# Side-chain changes in a minibinder against bacterial dTDP-4-dehydrorhamnose reductase

Target, dTDP-4-dehydrorhamnose reductase: MLPELVVKNRILIFGSNGMLGQRLSEYFSKNSLELLTSSAEEKSFIENLDYVQCDITDRNKTKNLIYDFCPDFIINAAAFTNVDLSETERETAWKVNVKAVEYMAEAARIIDAHIIHFSTDYIFDGRNGPYLESAMPNPLGYYGRTKLASENVLKLYAVKHTIIRTNVLYGPAKFGRPDFVKWVVESLKNKKQIRIVTDQINNPTYLDDLVQAVDKIIESKREGIYNIGGQEFLSRFKFTQIIADYFSLDKSLIIPVTTEELKQPARRPLKSGLITIKAQSELSYRPHRIEEALTEMKREVFV

Starting binder: MDLEEIIIILEEIIEILHIIRKKIINILEELYDKGDDDNKYIIKNLEEILKEVKEFERILEQINERVKKIKKEQ

The predicted pose of the binder on its target:
Amino acid sequence: MLPELVVKNRILIFGSNGMLGQRLSEYFSKNSLELLTSSAEEKSFIENLDYVQCDITDRNKTKNLIYDFCPDFIINAAAFTNVDLSETERETAWKVNVKAVEYMAEAARIIDAHIIHFSTDYIFDGRNGPYLESAMPNPLGYYGRTKLASENVLKLYAVKHTIIRTNVLYGPAKFGRPDFVKWVVESLKNKKQIRIVTDQINNPTYLDDLVQAVDKIIESKREGIYNIGGQEFLSRFKFTQIIADYFSLDKSLIIPVTTEELKQPARRPLKSGLITIKAQSELSYRPHRIEEALTEMKREVFV
Amino acid sequence: MDLEEIIIILEEIIEILHIIRKKIINILEELYDKGDDDNKYIIKNLEEILKEVKEFERILEQINERVKKIKKEQ
Repeated sequence: MLPELVVKNRILIFGSNGMLGQRLSEYFSKNSLELLTSSAEEKSFIENLDYVQCDITDRNKTKNLIYDFCPDFIINAAAFTNVDLSETERETAWKVNVKAVEYMAEAARIIDAHIIHFSTDYIFDGRNGPYLESAMPNPLGYYGRTKLASENVLKLYAVKHTIIRTNVLYGPAKFGRPDFVKWVVESLKNKKQIRIVTDQINNPTYLDDLVQAVDKIIESKREGIYNIGGQEFLSRFKFTQIIADYFSLDKSLIIPVTTEELKQPARRPLKSGLITIKAQSELSYRPHRIEEALTEMKREVFV
Repeated sequence: MDLEEIIIILEEIIEILHIIRKKIINILEELYDKGDDDNKYIIKNLEEILKEVKEFERILEQINERVKKIKKEQ
């Protein structure tokens, strides 16, 4: 006799080889659900996943992948995330951050799939942060403009969607470019001086807290806009000092600079950050303190 | 009927449902591209049919996976 049949959720992750995509993929692969992962690369960085290579800027390939798998949820962790390069690579940034989202929305609307999409605090100008979900956007640079446009695409297509606004991500992704925490630790261990801004304030987001928020959104089928950020609002410089203290590294190698002195190609919001009260109340969101997050990272990626 | 014959039949039915689903999707894409408000009722009905076909396909896939496990345990 067969036991009772249970229809499992089908989840499609775009950008599965990226920092956030890796942690999402690892988390959902352990659940009793059907998971398909996809990125631009020929192979998945994570072994033993169902994986399809897809250039999401190809309209037909993107839509056909969605139609073939027919997911209940699409988690879009794919983005062109280089803030400075977005100022010059405008066409690529637009295709990846905006047009690809449009293609996903076209397909998701037809099959009644729920899109979970990630935006940024760079949609704000940083004059009066931290920001509620109701705050009026005013991006300073092209990256922020593309992410705001991606939010508006989802609203225009009237597809079931959730927009998660987040900020500086850090966490225990094992592959690809190091996150900020790993970059700081590696630089200071190698006795390299690093120049760190003192006047860019936000609440850095631990990857696994963000993954838990996504899981709660899927469980509750919550739509709308949610801010997901860390507990602590602080400068990039203070964040770096906490990292150095935790790993017992030489803080004299951390050279304070202002945003004006650093002269980054793209303008950065100064007083930013995301108020997470809505996520705490509606998703039971409880972010780690930075030191708690570093303890978890130490167990996985710092042996 | 033995378990292998059941698996073959299930996979054939699942493939038929996949083809039907793809045809419904193609029709819906054409209707959305046209943007004609006169087609709202047809679109709604096709979306409801698509939902039922999708659910039935998933139920059969789960049955097929269960039968494969039982056969493997023999």

All structures were modeled, and every effect on binding is a prediction rather than a measurement.

## Candidate 1

The changes were lysine 22 to asparagine, tyrosine 32 to phenylalanine, arginine 58 to glutamine and glutamine 62 to valine. On the binder's first helix, Lys22 had paired with target Asp68, and Tyr32 had rested on target Arg109 and Ile110. On the second, Arg58 had paired with target Asp72 and hydrogen-bonded to the target backbone at Cys70, as Gln62 had at Val6.

The calculation strongly disfavored this candidate relative to the start. No reliable pose emerged, possibly because two salt bridges were removed together.

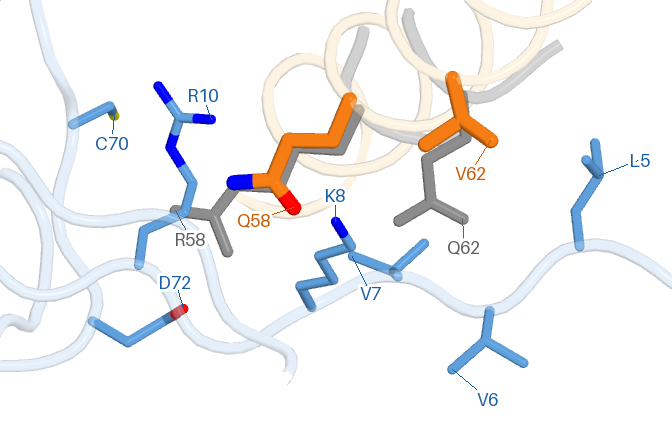
Arginine 58 to glutamine and glutamine 62 to valine (old side chains gray, new orange) near target Val6, Arg10, Cys70 and Asp72 (blue). The close-ups each come from a single predicted structure, whose polar contacts are dashed; the text goes by what most predictions agree on, which may be fewer bonds.

## Candidate 2

This candidate changed arginine 21 to isoleucine, arginine 58 to lysine and isoleucine 59 to proline. Arg21 had hydrogen-bonded to the backbone of target Tyr67, Arg58 had paired with target Asp72, and Ile59 had grazed target Leu5.

It was a far poorer predicted binder than the start and could not be placed with confidence. Proline, lacking an amide hydrogen, may have disrupted the second helix.

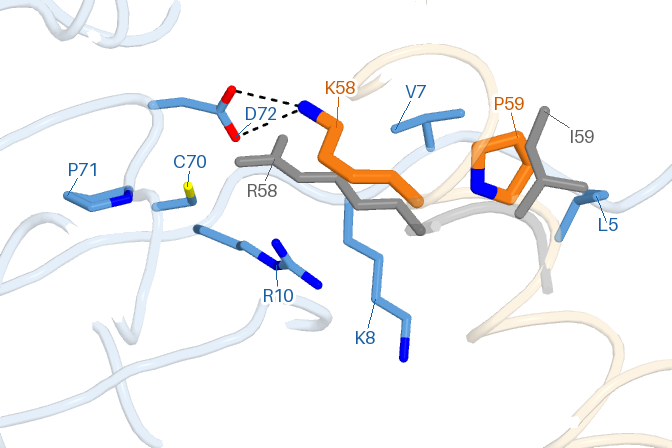
Arginine 58 to lysine and isoleucine 59 to proline near target Leu5, Arg10 and Asp72.

## Candidate 3

Isoleucine 25 to methionine came with glutamate 29 to methionine, leucine 50 to tyrosine and glutamine 62 to valine. Ile25 and Leu50 had covered target Ile110 and Ile111, Glu29 had bonded to target Lys63 and Tyr67, and Gln62 to target Val6.

The set was predicted to destabilize the starting complex greatly, leaving its geometry uncertain. Lost charge pairing and crowding of the hydrophobic patch were plausible causes.

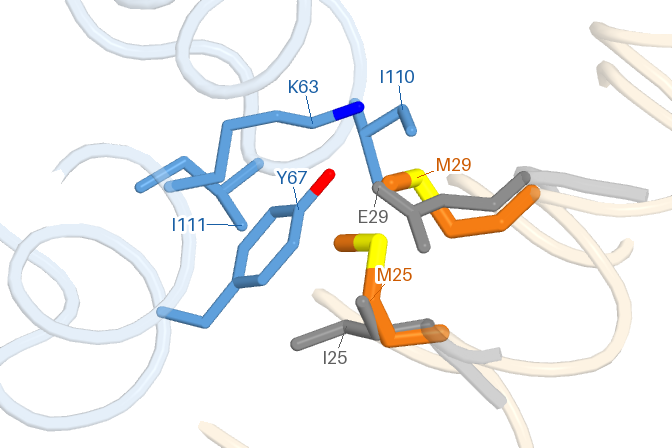
Glutamate 29 to methionine and isoleucine 25 to methionine, overlaid on the earlier pose, with target Lys63, Tyr67, Ile110 and Ile111.

## Candidate 4

The changes were isoleucine 25 to glutamate, glutamate 29 to tryptophan, tyrosine 32 to phenylalanine and isoleucine 63 to threonine. The first three positions had all touched target Ile110; binder Ile63 had no persistent partner.

By the score, the result was far inferior to the start, and its pose was unresolved. Placing a carboxylate against nonpolar surface was probably costly, as was losing the salt bridge to target Lys63.

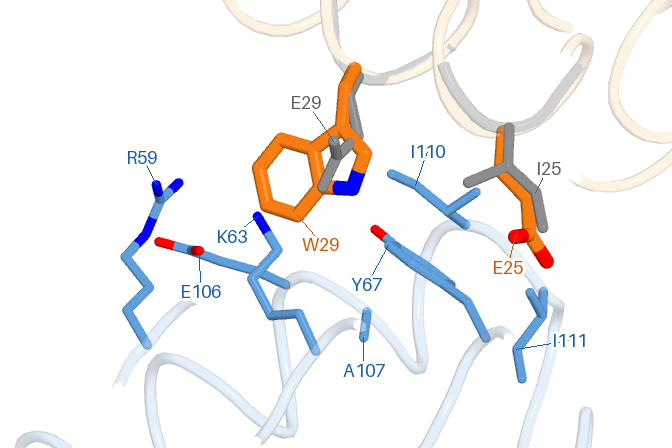
Glutamate 29 to tryptophan and isoleucine 25 to glutamate, overlaid on the earlier pose, with target Lys63, Tyr67 and Ile110.

## Candidate 5

This candidate changed methionine 1 to proline, glutamate 29 to aspartate and glutamine 62 to alanine. Met1 had no lasting contact, Glu29 had engaged target Lys63, Tyr67 and Ile110, and Gln62 had bonded to the backbone of target Val6.

The calculation favored it, and it became the running best. Asp29 kept the same partners, while Ala62 lay against target Leu5. Binder Asp33 and Arg66 gained salt bridges to target Arg59 and Glu4, respectively, perhaps outweighing the contact Leu50 lost with target Ile111.

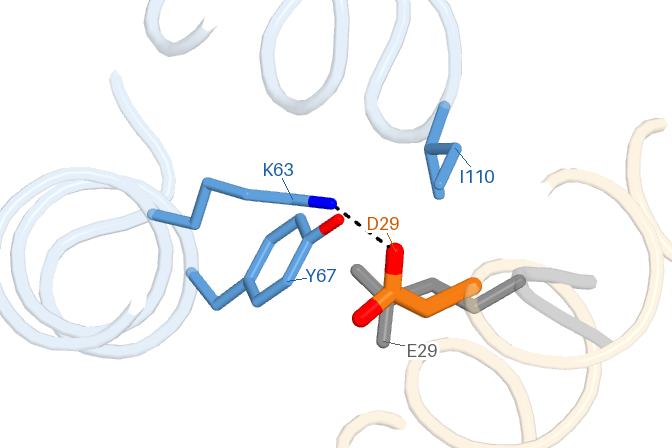
Glutamate 29 to aspartate beside target Lys63, Tyr67 and Ile110.

## Candidate 6

Leucine 50 to tryptophan accompanied lysine 54 to tyrosine, alanine 62 to isoleucine and isoleucine 63 to valine. Leu50 had touched target Ile110, Lys54 had bonded to the backbone of target Ile111, and Ala62 and Ile63 had met target Leu5.

Predicted binding was much poorer than for the running best. No dependable pose was found; three larger side chains may have crowded the second helix off the target.

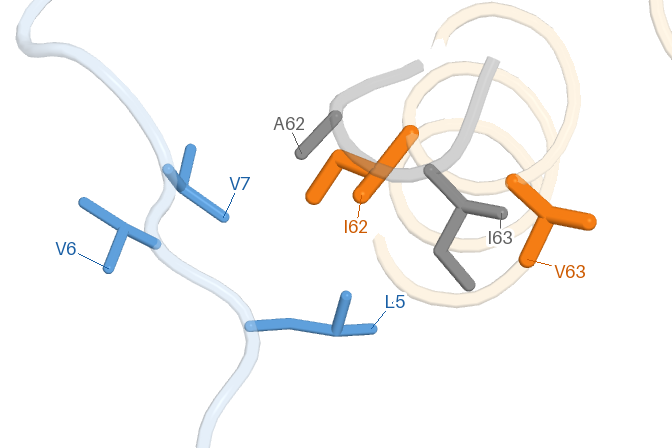
Alanine 62 to isoleucine and isoleucine 63 to valine near target Leu5, Val6 and Val7.

## Candidate 7

The changes were histidine 18 to lysine, glutamate 47 to serine, phenylalanine 56 to serine and isoleucine 63 to leucine. Only Ile63 had a firm contact, with target Leu5, although Glu47 had brushed target Arg109.

This candidate was superior by the score and became the running best. Leu63 kept the contact, but Arg66 lost its salt bridge and Glu65 approached the like-charged target Glu34. The contacts did not explain the gain.

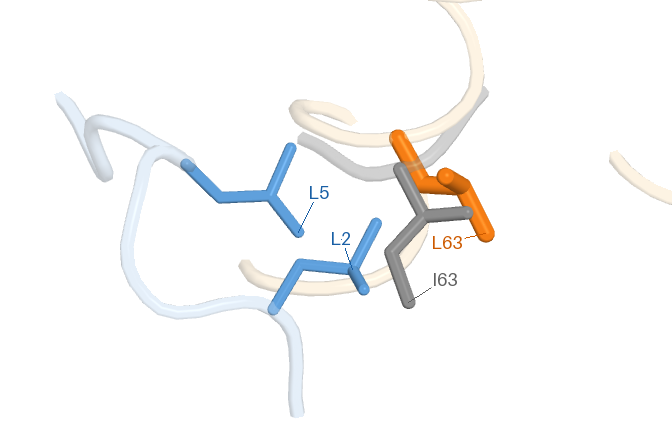
Isoleucine 63 to leucine beside target Leu2 and Leu5.

## Candidate 8

This candidate changed isoleucine 19 to lysine, lysine 22 to leucine, aspartate 33 to glutamate and glutamate 52 to glycine. Lys22 had paired with target Asp68 and Asp33 with target Arg59; the others had no regular partners.

Predicted to stabilize the complex, all four were carried forward. Leu22 settled on target Tyr67, Glu33 kept the pairing with target Arg59, and Lys18 took over target Asp68. The benefit may have come from adding nonpolar contact while preserving charge pairing.

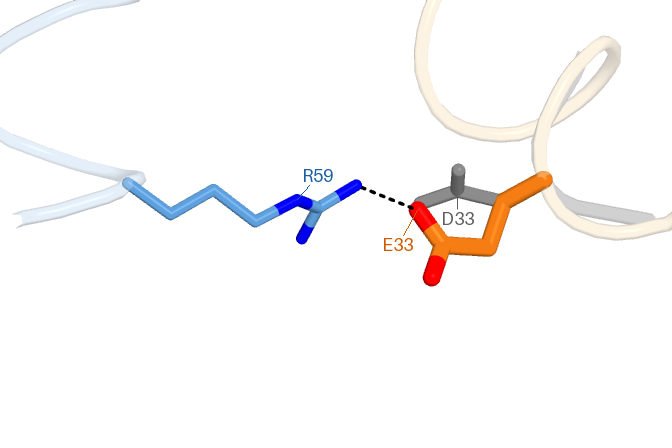
Aspartate 33 to glutamate beside target Arg59.

## Candidate 9

Isoleucine 20 to glutamate came with glutamate 55 to lysine, isoleucine 59 to glutamate and glutamate 61 to isoleucine. Glu61 had paired with target Arg10 near target Glu34, Ile59 had skimmed target Leu5 and Val7, and the others had no consistent contact.

The calculation showed no clear preference, so the running best stayed. Ile61 had no partner, and Arg21 gained a backbone bond to target Asp68. Relief of repulsion at position 61 may have offset the lost salt bridge.

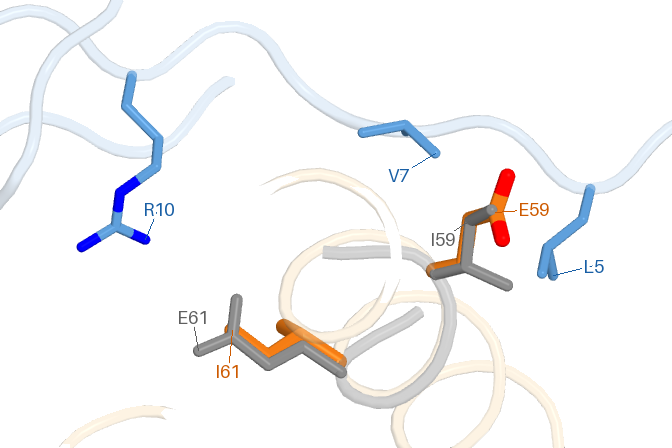
Isoleucine 59 to glutamate and glutamate 61 to isoleucine near target Leu5, Val7 and Arg10.

## Candidate 10

The changes were arginine 21 to asparagine, glutamate 33 to methionine, isoleucine 59 to arginine and arginine 66 to asparagine. Arg21 had engaged target Tyr67 and Cys70, and Glu33 target Arg59; Arg66 and, marginally, Ile59 had touched target Leu5.

This was a poorer predicted binder than the running best. Asn21 lost contact, Met33 touched target Arg59 without pairing, and Asn66 met target Pro3. Lys18 and Leu50 also lost their partners, and these losses apparently outweighed the contacts gained elsewhere.

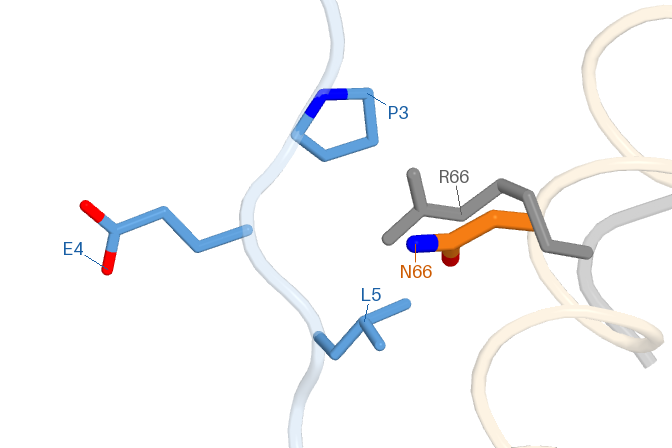
Arginine 66 to asparagine beside target Pro3, Glu4 and Leu5.

## Candidate 11

This candidate changed leucine 28 to isoleucine, tyrosine 32 to tryptophan and arginine 66 to lysine. Leu28 and Tyr32 had shared target Ile110, Tyr32 had also covered target Arg109, and Arg66 had touched target Leu5.

By the score it was about level with the running best, which was retained. Ile28 and Trp32 kept the same partners, suggesting tolerance for similar side chains, while Lys66 shifted to target Pro3.

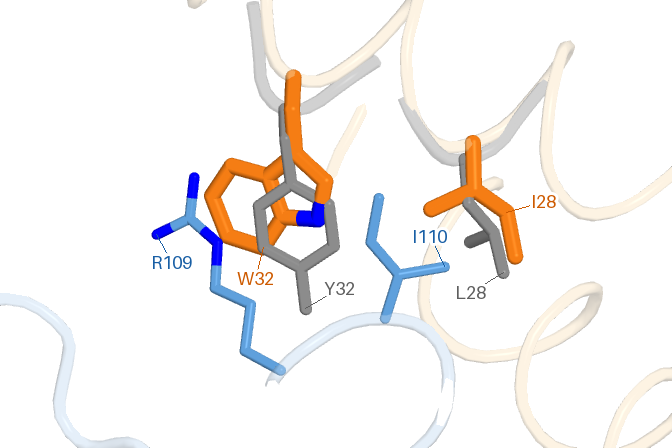
Tyrosine 32 to tryptophan and leucine 28 to isoleucine near target Arg109 and Ile110.

## Candidate 12

Arginine 21 to methionine accompanied isoleucine 25 to arginine, glutamate 33 to arginine and glutamate 61 to isoleucine. Arg21 and Ile25 had engaged target Tyr67, while Glu33 and Glu61 had paired with target Arg59 and Arg10, respectively.

The set was heavily disfavored by the calculation against the running best. Met21, Arg33 and Ile61 had no stable contacts, and Lys18 and Leu22 lost theirs. Arg25 bonded to the backbone of target Tyr67 but brought charge near target Ile110 and Ile111, probably compounding those losses.

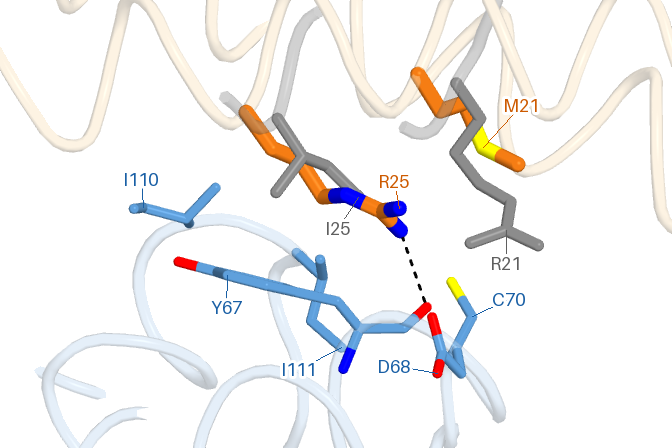
Isoleucine 25 to arginine and arginine 21 to methionine near target Tyr67, Cys70, Ile110 and Ile111.

## Candidate 13

The changes were isoleucine 59 to glutamate, glutamate 61 to isoleucine and arginine 66 to leucine. Ile59 had grazed target Leu5 and Val7, Glu61 had paired with target Arg10, and Arg66 had rested on target Leu5.

Predicted stability was essentially unchanged, and the running best stood. Leu66 met target Pro3, and Ala62 closed on target Leu5 and Val7, but with Ile61 unengaged this packing brought no evident advantage.

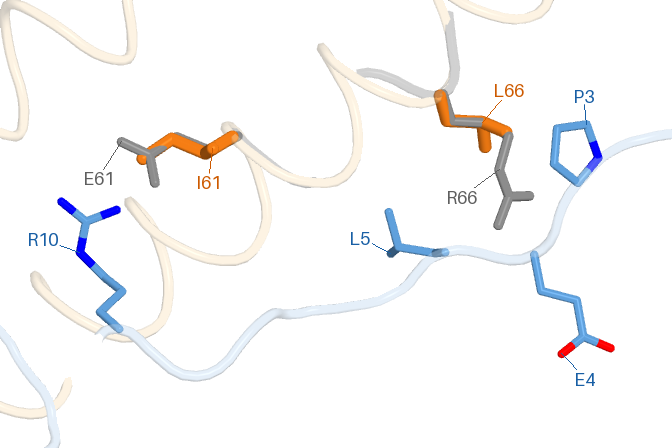
Arginine 66 to leucine and glutamate 61 to isoleucine near target Pro3, Leu5 and Arg10.

## Candidate 14

This candidate changed tyrosine 32 to valine, leucine 50 to lysine, arginine 58 to phenylalanine and alanine 62 to serine. Tyr32 and Leu50 had covered target Ile110, Arg58 had bonded to target Cys70 and Asp72, and Ala62 had lightly touched target residues 5–7.

It was far inferior to the running best by the score, with no trustworthy pose. Reduced hydrophobic cover and loss of the arginine's polar bonds could both have contributed.

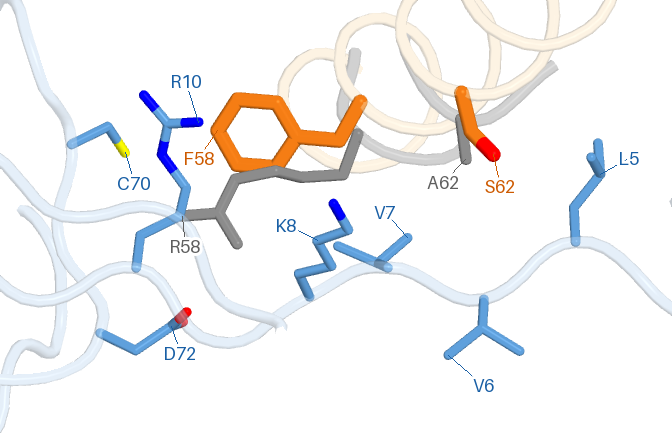
Arginine 58 to phenylalanine and alanine 62 to serine near target Val7, Arg10, Cys70 and Asp72.

## Candidate 15

Leucine 28 to isoleucine came with asparagine 39 to tyrosine, glutamate 61 to isoleucine and arginine 66 to asparagine. Leu28, Glu61 and Arg66 had contacted target Ile110, Arg10 and Leu5, respectively; Asn39 had no partner.

A better predicted binder resulted, replacing the running best. Ile28 kept its contact, whereas Tyr39 and Ile61 made none. Asn66 touched target Pro3 and hydrogen-bonded to the backbone of target Glu4, Asp29 bonded to target Tyr67, and Ala62 met target Val7. The backbone bond, absent with Asn66 in candidate 10, may have helped, although no change was isolated.

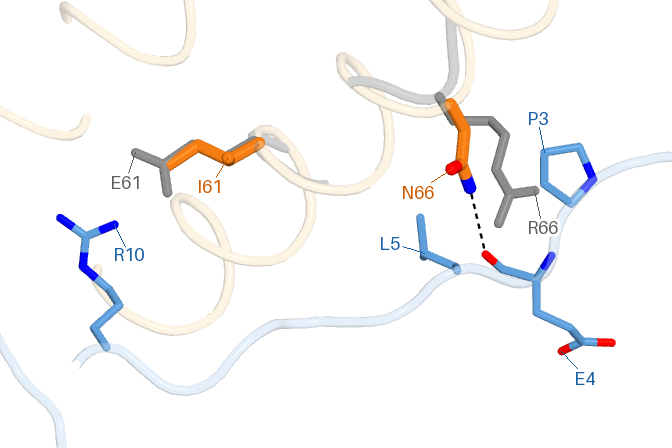
Arginine 66 to asparagine and glutamate 61 to isoleucine near target Pro3, Glu4 and Arg10.

## What the predictions favor

Candidate 15, which also carried the changes of candidates 5, 7 and 8, was best overall and a far better predicted binder than the start.

Final binder: PDLEEIIIILEEIIEILKKIRLKIINIIDELYEKGDDDYKYIIKNLSEILKGVKESERILIALNENVKKIKKEQ

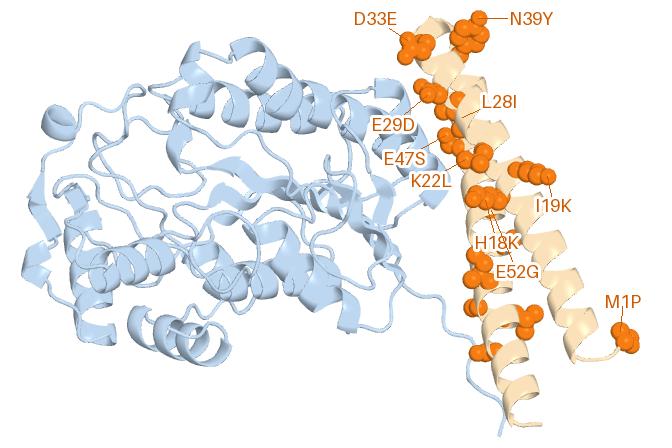
The final complex, with the target pale blue, the binder pale orange and side chains differing from the start as orange spheres.

The predictions favored nonpolar side chains at binder positions 22, 25, 28 and 50 and an aromatic at 32, covering target Tyr67, Ile110 and Ile111. Around this patch, they favored acids at 29 and 33 for target Lys63 and Arg59, and bases at 18 and 58 for target Asp68 and Asp72. Binder Arg21, Lys54 and Arg58 supplied hydrogen bonds to the target backbone, while small Ala62 and polar Asn66 suited the target's N-terminal loop. The salt bridge from binder position 61 appeared dispensable.

Because changes came in groups, individual preferences remain inferences. The calculations argued against replacing binder Arg21 or Arg58, removing the acid at 29 or 33, placing charge at 25 or 50, adding aromatic bulk at 50 or 54, and putting proline within the second helix.